How does a small antibody domain hold a surface where greasy side chains sit right beside acidic ones? Grease wants to be covered and acids want a polar or positive partner, so a side chain that pleases one neighbour can offend the next. The target here is a bacterial glutaredoxin family protein; glutaredoxins are small proteins that carry out thiol-disulfide chemistry. The binder is a nanobody, a single domain that reaches its target mainly through three variable loops, CDR1 to CDR3.

Every structure and every verdict below comes from computation; nothing has been measured at the bench.

Target sequence: MLMLTLTLFHTDGCHLCEQAWALVEQAGLAGRTRRCDILDDADWLEAYRVRIPVVRDEAGRELGWPFTLAELQAWLAARE
Starting nanobody: QVQLQESGGGLVQAGGSLRLSCAASGRTFEVDVMGWFRQAPGKEREFVAAINLVDGKIYDADSVKGRFAISRDNAKNTVYLQMNSLKPEDTAVYYCAAIEMLESDTNFRLTIYWGQGTQVTVSS

In silico complex, binder last:
């Protein structure tokens, strides 16, 4: 069963998005994070075009760039 | 600023073809991506296809894969959308978009310039 609980909104050519993905990997979250290219969907483009990279959880909470590994981990821990 | 002019829309029978064109003018050297979106009556605007003008990478929506093809001229000021095997559900206003990508040390953003749109109507 697929256990994707996070989404990283990004686009090709966004170096800050690559940095955010590296932090997702360092946190051990790559296996549960889907990467969604905002160019593929008009709603994503409208919502995120000035905000990527953004991490969103299944409850709709968002963490926007810039963030550190510690901030990513704290954001996840504060989910409740 | 970037100005966009679409052309090539019209009425066509299901199964038919149309070719849309979008000519860009103004400050076009900063445009990184050009592409097409569409909006049917009562629906949200949806992505159709795009081409990255720097590396030539092509993006297309699953709903048009194999039927629509985006391309560009050598001057990179005009993009085309070849639409084949058209269906009534492809009926929409088609908008050209030019996208400028801006990145600083801490922020990435897209500025989008929109055309006025061209109507495509596919009859059964």
């Amino acid at each position: 069963m697929l256990m994707l609980t996070l989404t990283l909104f990004h686009t090709d050519g966004c170096h800050l998005c690559e940095q955010a993905w590296a932090l997702v990997e360092q946190a051990g979250l790559a296996g549960r994070t889907r990467r969604c290219d905002i160019l593929d969907d008009a709603d994503w483009l409208e919502a995120y075009r000035v905000r990527i990279p953004v991490v969103r959880d299944e409850a709709g909470r968002e963490l926007g760039w810039p963030f550190t590994l510690a901030e990513l981990q704290a954001w996840l821990a504060a989910r409740e | 600023q970037v100005q966009l002019q679409e052309s090539g829309g019209g009425l066509v029978q299901a199964g038919g073809s149309l070719r849309l064109s979008c000519a860009a003018s103004g400050r076009t050297f900063e445009v990184d991506v050009m592409g097409w979106f569409r909006q049917a009556p009562g629906k949200e605007r949806e992505f159709v296809a795009a081409i990255n003008l720097v590396d030539g990478k092509i993006y297309d929506a699953d709903s048009v894969k194999g039927r629509f093809a985006i391309s560009r001229d050598n001057a990179k000021n005009t993009v085309y959308l070849q639409m084949n095997s058209l269906k009534p559900e492809d009926t929409a206003v088609y908008y050209c978009a030019a996208i400028e990508m801006l990145e600083s040390d801490t922020n990435f953003r897209l500025t989008i310039y929109w055309g006025q749109g061209t109507q495509v109507t596919v009859s059964s």

Residues are counted straight along each chain, not by an antibody numbering scheme. On the target, Leu39, Ala42, Leu45, Val50 and Ile52 supply grease, Asp12, Asp37 and Asp40 supply negative charge, and Arg49 supplies positive charge. In the starting model, the binder's CDR3 covers much of this: Glu103 meets His15 and Leu16, Phe108 lies on Thr11, Cys14 and Ile52, and Leu110 pairs with Arg49. From CDR2, Lys57 forms a salt bridge with Asp12. Each step tries substitutions on the best design so far, called the parent.

Problem: In CDR3, what follows from threonine 106 to isoleucine together with phenylalanine 108 to threonine?

Solution: The pair scores below the parent, so the starting design stays. Phe108 had covered the target's Thr11, Cys14 and Ile52, while Thr106 only grazed Leu16 and Trp65. The model settles neither new side chain in a definite place. Threonine is smaller and more polar than phenylalanine, so it probably covers the grease less well, though the two substitutions can't be separated.

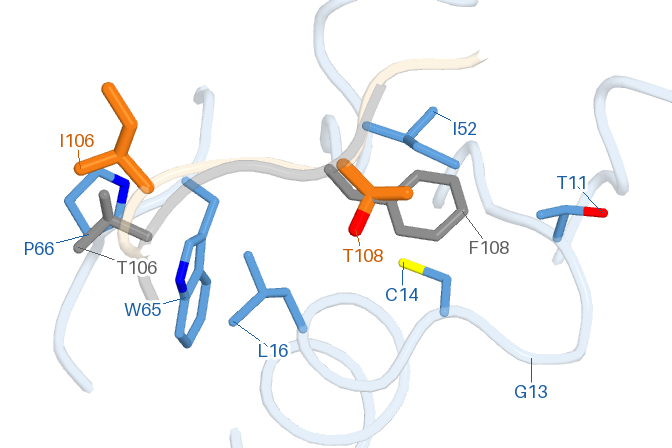
Binder substitutions F108T and T106I near target residues Thr11, Cys14, Leu16, Ile52 and Trp65, with the old side chains gray, the new ones orange and the target's residues blue. Throughout, dashed lines are the polar contacts of just the one model drawn; only those that persist from model to model count as bonds in the text.

Problem: Can an aromatic ring replace a charge in CDR3? This step takes glutamate 103 to tyrosine, with threonine 111 to serine.

Solution: The double substitution is predicted to bind worse, and the parent is unchanged. Glu103's side chain had hydrogen-bonded to the target's His15 and to the backbone of His15 and Leu16. Tyr103 has no reliable placement, nor has Ser111, whose predecessor had only slight contact with Arg49. Losing the acid's negative charge beside His15 may matter, but Ser111 shares the result.

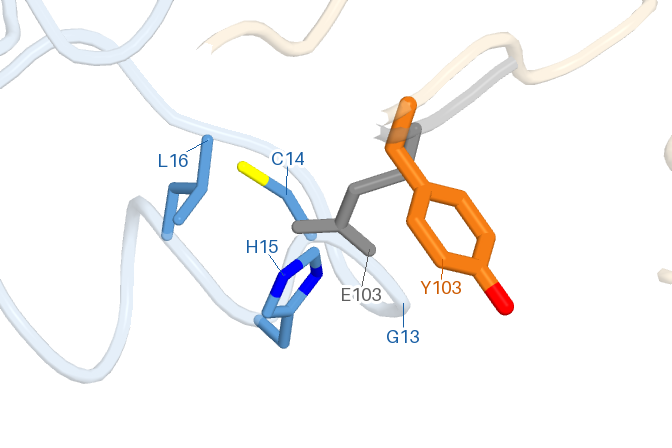
Binder substitution E103Y near target residues Cys14, His15 and Leu16.

Problem: Further along CDR3, how does the design respond to arginine 109 to lysine and leucine 110 to tyrosine?

Solution: It is predicted to bind more weakly, so the starting design remains the parent. Arg109 had rested on the target's Val50. Leu110 had lain against Arg49, with its backbone hydrogen-bonded to that residue. The model gives no dependable position for either replacement. Tyrosine is bulkier than leucine and may fit poorly here, but the contacts can't say which substitution costs more.

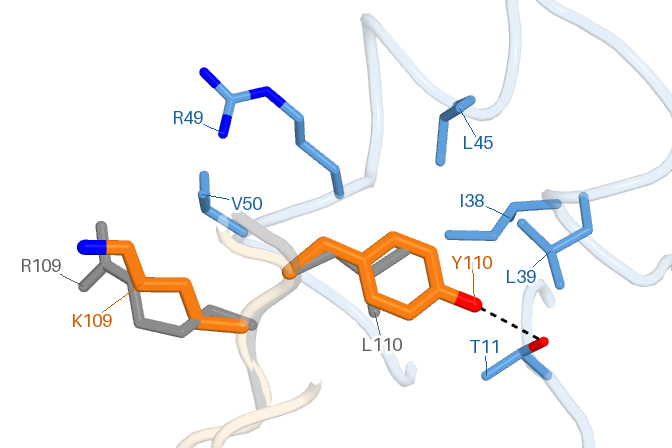
Binder substitutions L110Y and R109K near target residues Ile38, Leu39, Leu45, Arg49 and Val50.

Problem: What if CDR2 gains a ring and CDR3 loses a charge, through asparagine 52 to tyrosine and arginine 109 to valine?

Solution: This version scores above the parent and replaces it; both substitutions carry forward. Asn52 had made no steady contact. Tyr52 hydrogen-bonds to the target's Thr11 and lies against Asp12 and Leu39, while Val109 keeps the contact with Val50. A tyrosine offers both a greasy ring and a polar hydroxyl, which plausibly suits this mixed spot. Phe108 also reaches Gly13 now, and the gain belongs to the pair.

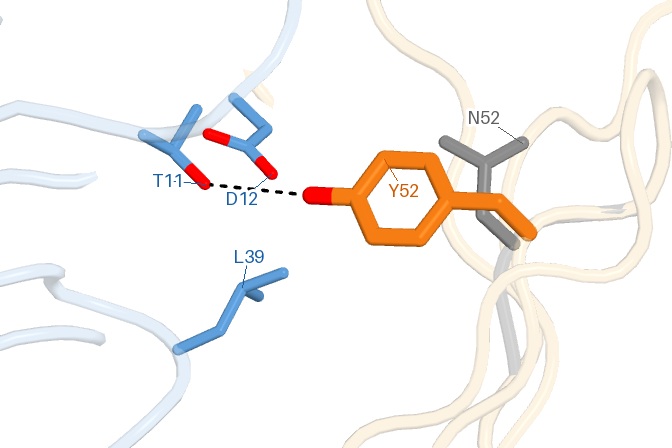
Binder substitution N52Y near target residues Thr11, Asp12 and Leu39.

Problem: Does the new tyrosine need its hydroxyl? Tyrosine 52 becomes phenylalanine, alongside valine 109 to leucine and isoleucine 112 to valine in CDR3.

Solution: The triple substitution is predicted to bind worse, and the parent holds. Phe52 still covers the target's Asp12 and Leu39 but loses the hydrogen bond to Thr11. Leu109 stays on Val50, whereas Val112 keeps Leu45 and gives up Arg49. The missing hydroxyl is a likely cost, as is the smaller side chain at 112; the step doesn't divide the blame.

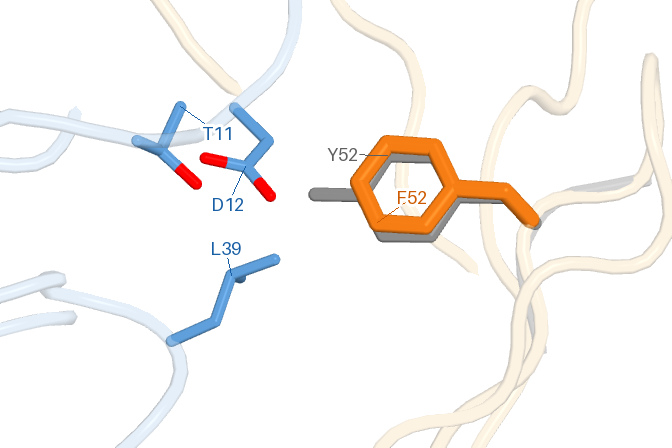
Binder substitution Y52F near target residues Thr11, Asp12 and Leu39.

Problem: What happens when tyrosine 52 returns to asparagine and phenylalanine 108 becomes leucine?

Solution: The result falls far below the parent, which is kept. Tyr52 had held the target's Thr11, Asp12 and Leu39, and Phe108 had covered Thr11, Gly13, Cys14 and Ile52. Neither replacement finds a trustworthy position in the model. Both substitutions remove an aromatic ring, so lost coverage is a reasonable inference, shared between two loops.

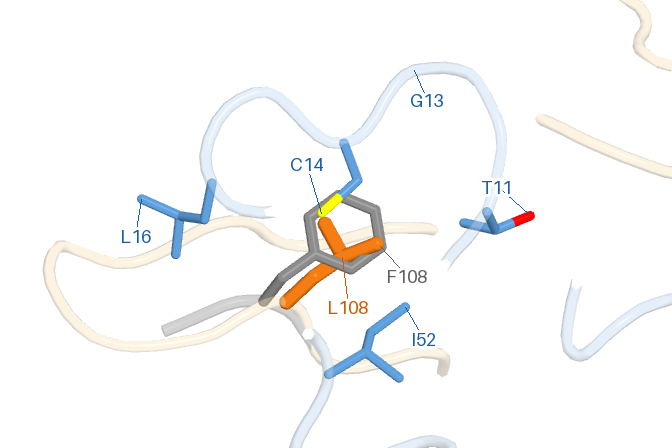
Binder substitution F108L near target residues Thr11, Gly13, Cys14 and Ile52.

Problem: Can more hydrogen bonds be bought with tyrosine 59 to histidine in CDR2 and leucine 110 to tyrosine in CDR3?

Solution: More bonds appear, yet the design is predicted to bind more weakly and is set aside. Tyr59 had bonded to the target's Asp12; His59 bonds to Asp37 and Asp40. Tyr110 keeps its backbone pairing with Arg49, and its side chain adds bonds to the backbone of Leu45, Tyr48 and Arg49. Meanwhile Ile112 loses Arg49. The contacts don't explain the drop.

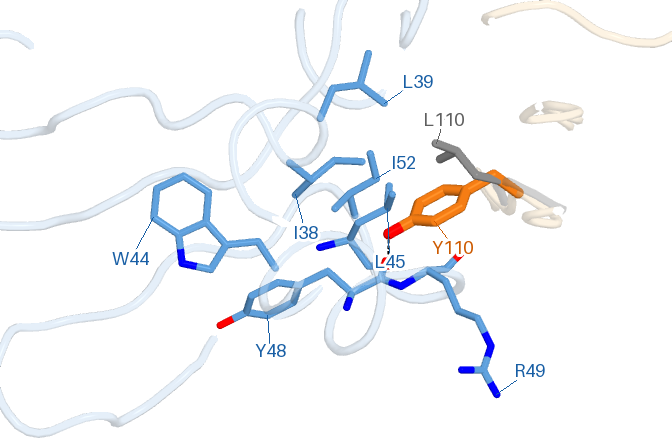
Binder substitution L110Y near target residues Ile38, Leu45, Tyr48 and Arg49.

Problem: How does a smaller residue fare at the same CDR2 position, with tyrosine 59 to serine and phenylalanine 108 to leucine?

Solution: It scores below the parent, so neither substitution is kept. Ser59 exchanges the bond to the target's Asp12 for one to Asp40. Leu108 retains Cys14 and Ile52 and gains a backbone pairing with Ile52, but no longer covers Thr11 or Gly13. Leucine lacks phenylalanine's broad ring, which may explain part of the loss. New contacts from Asn107 to Val50 and Arg51 don't rescue the score.

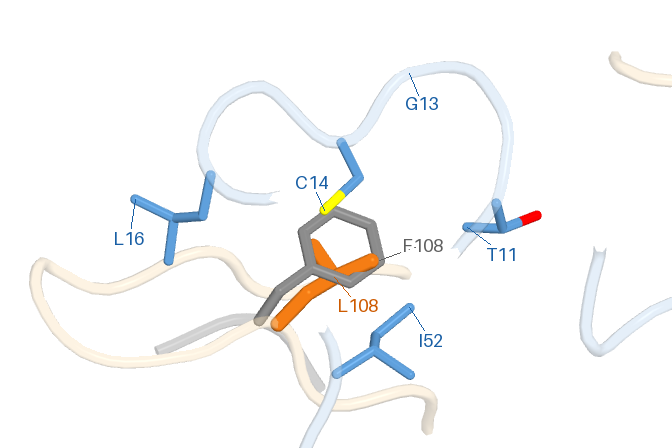
Binder substitution F108L near target residues Thr11, Gly13, Cys14 and Ile52.

Problem: What does an amide do there instead? Tyrosine 59 becomes asparagine, and methionine 101 in CDR3 becomes phenylalanine.

Solution: The pair is predicted to bind better and becomes the parent. Asn59 gives up the target's Asp12 and hydrogen-bonds to both Asp37 and Asp40. Phe101 settles on Thr11, where Met101 had only light contact, and Leu110 now reaches Leu39 and Ile52. A small polar side chain seems to suit the acids, but His59 met the same two without a better score, so Phe101 may deserve some credit.

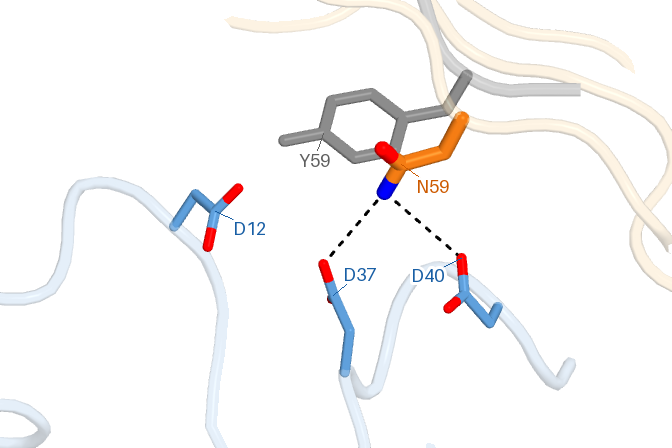
Binder substitution Y59N near target residues Asp12, Asp37 and Asp40.

Problem: Would a larger ring help CDR3 if CDR2 gives one up? The step combines tyrosine 52 to glutamine with leucine 110 to tryptophan.

Solution: No; the combination scores far below the parent, which stays. Gln52 keeps only a faint touch on the target's Asp12, losing Thr11 and Leu39. Trp110 gains Leu45, Tyr48 and Val50, but loses Leu39 and the contacts with Arg49, including the backbone pairing. Tryptophan's bulk may be a poor fit for leucine's place, and the loss of Tyr52 clouds the verdict.

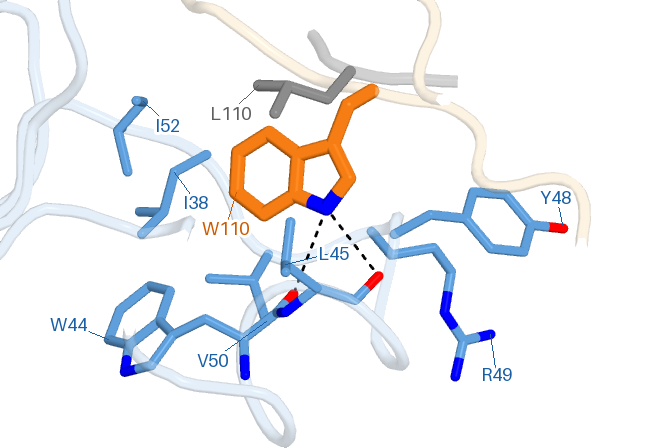
Binder substitution L110W near target residues Ile38, Leu45, Tyr48, Arg49, Val50 and Ile52.

Problem: How much can be trimmed across three loops at once, with valine 33 to glycine in CDR1, lysine 57 to serine in CDR2 and phenylalanine 108 to valine in CDR3?

Solution: The trimmed design is predicted to bind far worse, leaving the parent in place. Val33 had covered the target's Leu39, Lys57 had held Asp12 by a salt bridge, and Phe108 had covered Thr11, Gly13, Cys14 and Ile52. None of the three new residues is placed reliably. Grease and a positive charge vanish together, a plausible cause that can't be split further.

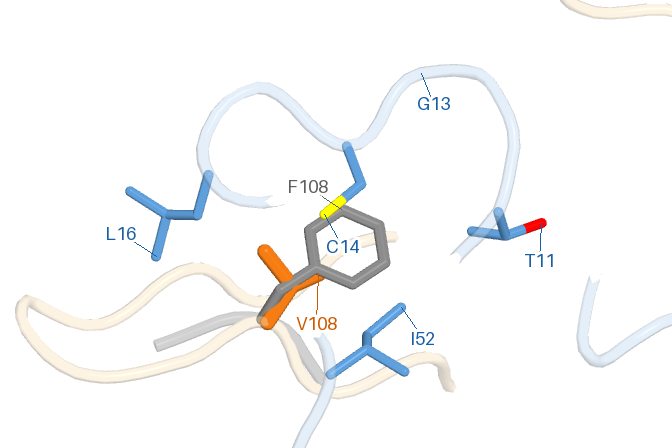
Binder substitution F108V near target residues Thr11, Gly13, Cys14 and Ile52.

Problem: Are gentler changes of shape tolerated? Valine 33 becomes isoleucine, leucine 110 becomes isoleucine, and isoleucine 112 becomes threonine.

Solution: They are not: the score drops far below the parent, and all three are dropped. Ile110 keeps its backbone pairing with the target's Arg49 but loses Leu39 and Ile52. Ile33 hardly meets Leu39, and Thr112 hardly meets Leu45. Tyr52 also loses Thr11 and Leu39. Threonine's greater polarity probably suits Leu45 less than isoleucine does, though that is one change among three.

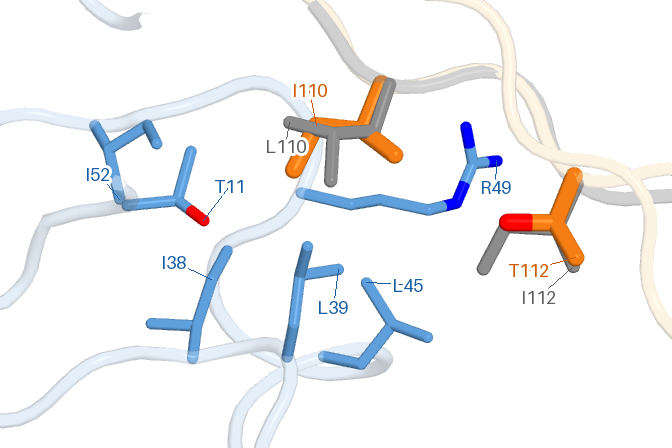
Binder substitutions L110I and I112T near target residues Ile38, Leu39, Leu45, Arg49 and Ile52.

Problem: What becomes of CDR3 with asparagine 107 to threonine, phenylalanine 108 to methionine and isoleucine 112 to phenylalanine?

Solution: This trio is predicted to bind far more weakly, so the parent stands. Thr107 gains a hydrogen bond to the backbone of the target's Ile52. Met108 keeps Cys14 and Ile52 but leaves Thr11 and Gly13, while Phe112 keeps Leu45 and leaves Arg49. Val33 and Tyr52 both lose Leu39. Replacing isoleucine with a bulkier ring may disturb the fit, but no single culprit can be named.

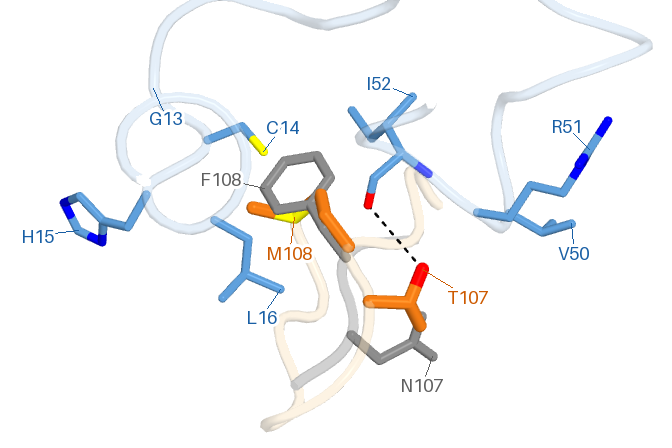
Binder substitutions F108M and N107T near target residues Cys14, Leu16, Val50 and Ile52.

Problem: Can a positive charge stand in for the CDR2 ring? Tyrosine 52 becomes arginine, with serine 104 to aspartate and asparagine 107 to threonine in CDR3.

Solution: The score is about level with the parent, and the parent is retained. Arg52 loses the target's Thr11 and Leu39 but stays against Asp12 and hydrogen-bonds to its backbone. Asp104 and Thr107 have only slight contact with Leu16. Arginine's positive charge beside an acid may offset the lost ring contacts, at least in this company.

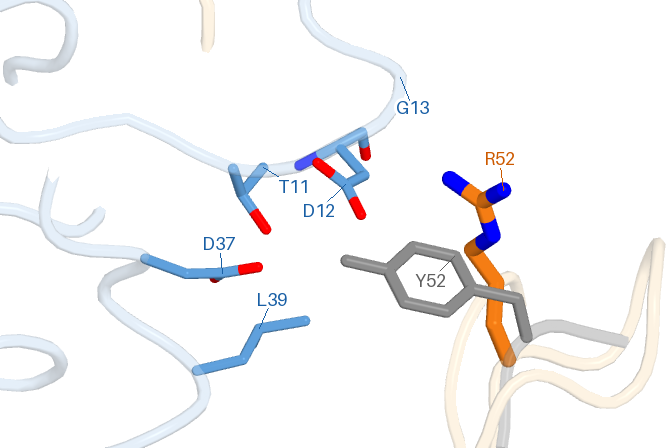
Binder substitution Y52R near target residues Thr11, Asp12 and Leu39.

Problem: What do asparagine 107 to tryptophan and leucine 110 to glutamine do to CDR3?

Solution: Together they are predicted to bind far worse, and the parent is kept. Leu110 had covered the target's Ile38, Leu39, Arg49 and Ile52 and paired with Arg49 through its backbone. Neither Gln110 nor Trp107 takes up a clear position. A polar glutamine is an unlikely match for that greasy group, but the large Trp107 could be equally to blame.

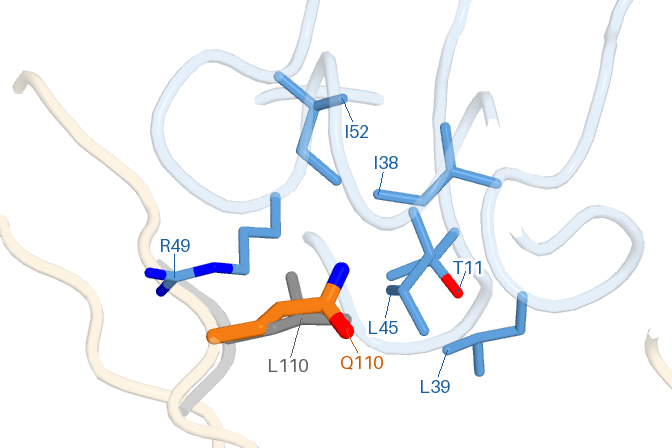
Binder substitution L110Q near target residues Ile38, Leu39, Arg49 and Ile52.

Problem: Do light touches at the edge of CDR3 matter? Serine 104 becomes asparagine, asparagine 107 becomes threonine, and threonine 111 becomes aspartate.

Solution: The trio scores above the parent and takes its place, with all three substitutions carried forward. Contacts hardly account for this. Asn104 grazes the target's His15 and Leu16, Thr107 grazes Leu16, and Asp111 grazes Arg49. Glu103 even loses its hydrogen bonds to the backbone of His15 and Leu16. Asp111's negative charge near Arg49 may help, but that is a tentative reading.

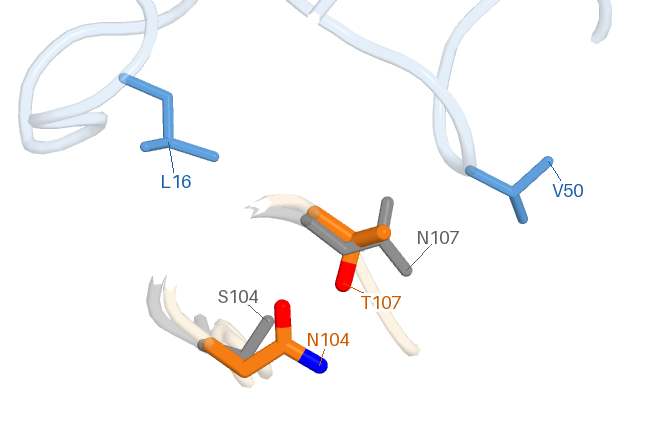
Binder substitutions N107T and S104N near target residues Leu16 and Val50.

Problem: Is tyrosine 52 still needed in this new setting? It becomes threonine, while aspartate 111 becomes glutamate.

Solution: The double substitution is predicted to bind worse, so the parent remains. Tyr52 had hydrogen-bonded to the target's Thr11 and Asp37 and covered Asp12 and Leu39; Thr52 makes no steady contact. Glu111 touches Arg49 as lightly as Asp111 did. Threonine keeps a hydroxyl but lacks the ring, so lost reach is the likelier cause, with some doubt left over Glu111.

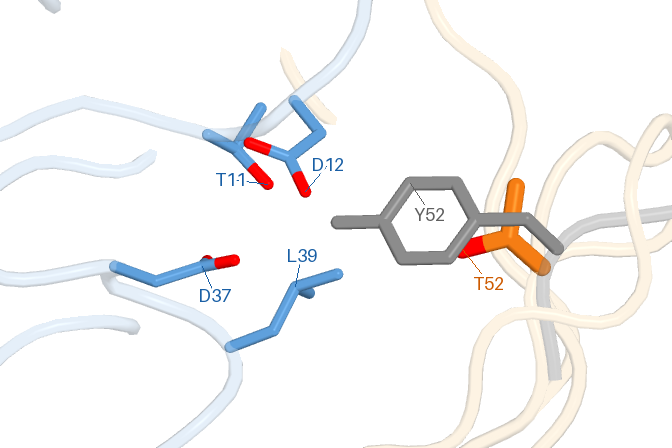
Binder substitution Y52T near target residues Thr11, Asp12, Asp37 and Leu39.

Problem: Can CDR3 take two tyrosines? Threonine 106 becomes valine, phenylalanine 108 becomes tyrosine, and leucine 110 becomes tyrosine.

Solution: The score lands far below the parent, and none of the three is adopted. Phe108 had covered the target's Gly13, Cys14 and Ile52, and Leu110 had covered Ile38, Leu39, Arg49 and Ile52. All three new side chains lack a settled position. Added polarity among greasy neighbours may be unwelcome, but the step doesn't show which tyrosine does the harm.

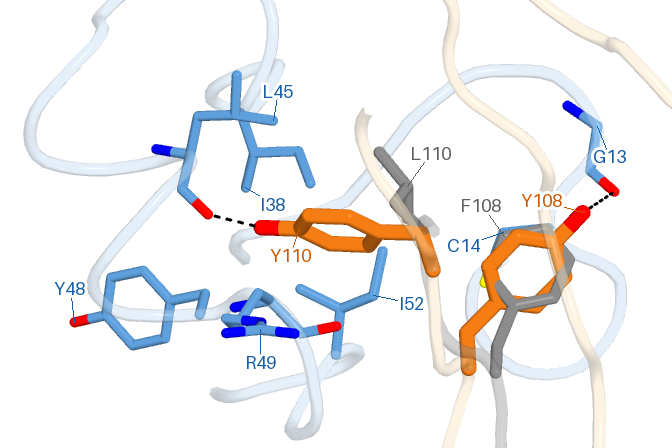
Binder substitutions L110Y and F108Y near target residues Gly13, Cys14, Ile38, Arg49 and Ile52.

The best design overall is therefore the one that gained Asn104, Thr107 and Asp111, on top of Tyr52, Val109, Asn59 and Phe101. It is predicted to bind far better than the starting nanobody, though the model is only moderately sure of the interface.

Final nanobody: QVQLQESGGGLVQAGGSLRLSCAASGRTFEVDVMGWFRQAPGKEREFVAAIYLVDGKINDADSVKGRFAISRDNAKNTVYLQMNSLKPEDTAVYYCAAIEFLENDTTFVLDIYWGQGTQVTVSS

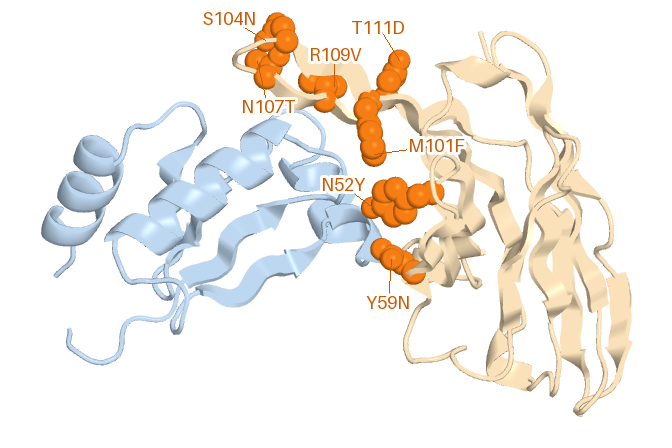
The whole final complex, with the target in pale blue, the binder in pale orange and the side chains that differ from the start as orange spheres.

What does this target want from a binder? The predictions favor grease in the middle of CDR3. Phenylalanine at 108 and leucine at 110 outscore every replacement tried, whether smaller, larger or more polar, although each came with other changes. Isoleucine at 112 also looks best kept: valine, threonine and phenylalanine all appear in weaker designs. At 109, valine belongs to a better design, while lysine and leucine do not.

In CDR2, the predictions favor a side chain at 52 that can meet both grease and polar groups. Tyrosine does this; arginine is about as good in its one trial, while phenylalanine, asparagine, glutamine and threonine come with losses. Asparagine at 59 suits the acids Asp37 and Asp40, but histidine's poorer showing warns that hydrogen bonds alone don't settle the matter. Lysine 57, facing Asp12, is worth keeping, as is valine 33 over Leu39, though each was tested only in company.

Glutamate 103 beside His15 also looks worth keeping, on the evidence of one paired trial. The edge positions 104, 107 and 111 remain less certain, because their contacts are slight and their benefit appeared only as a group. Above all, the predictions advise against trimming the greasy core, forcing bulk into Leu110's place, or judging a substitution by how many new contacts it makes.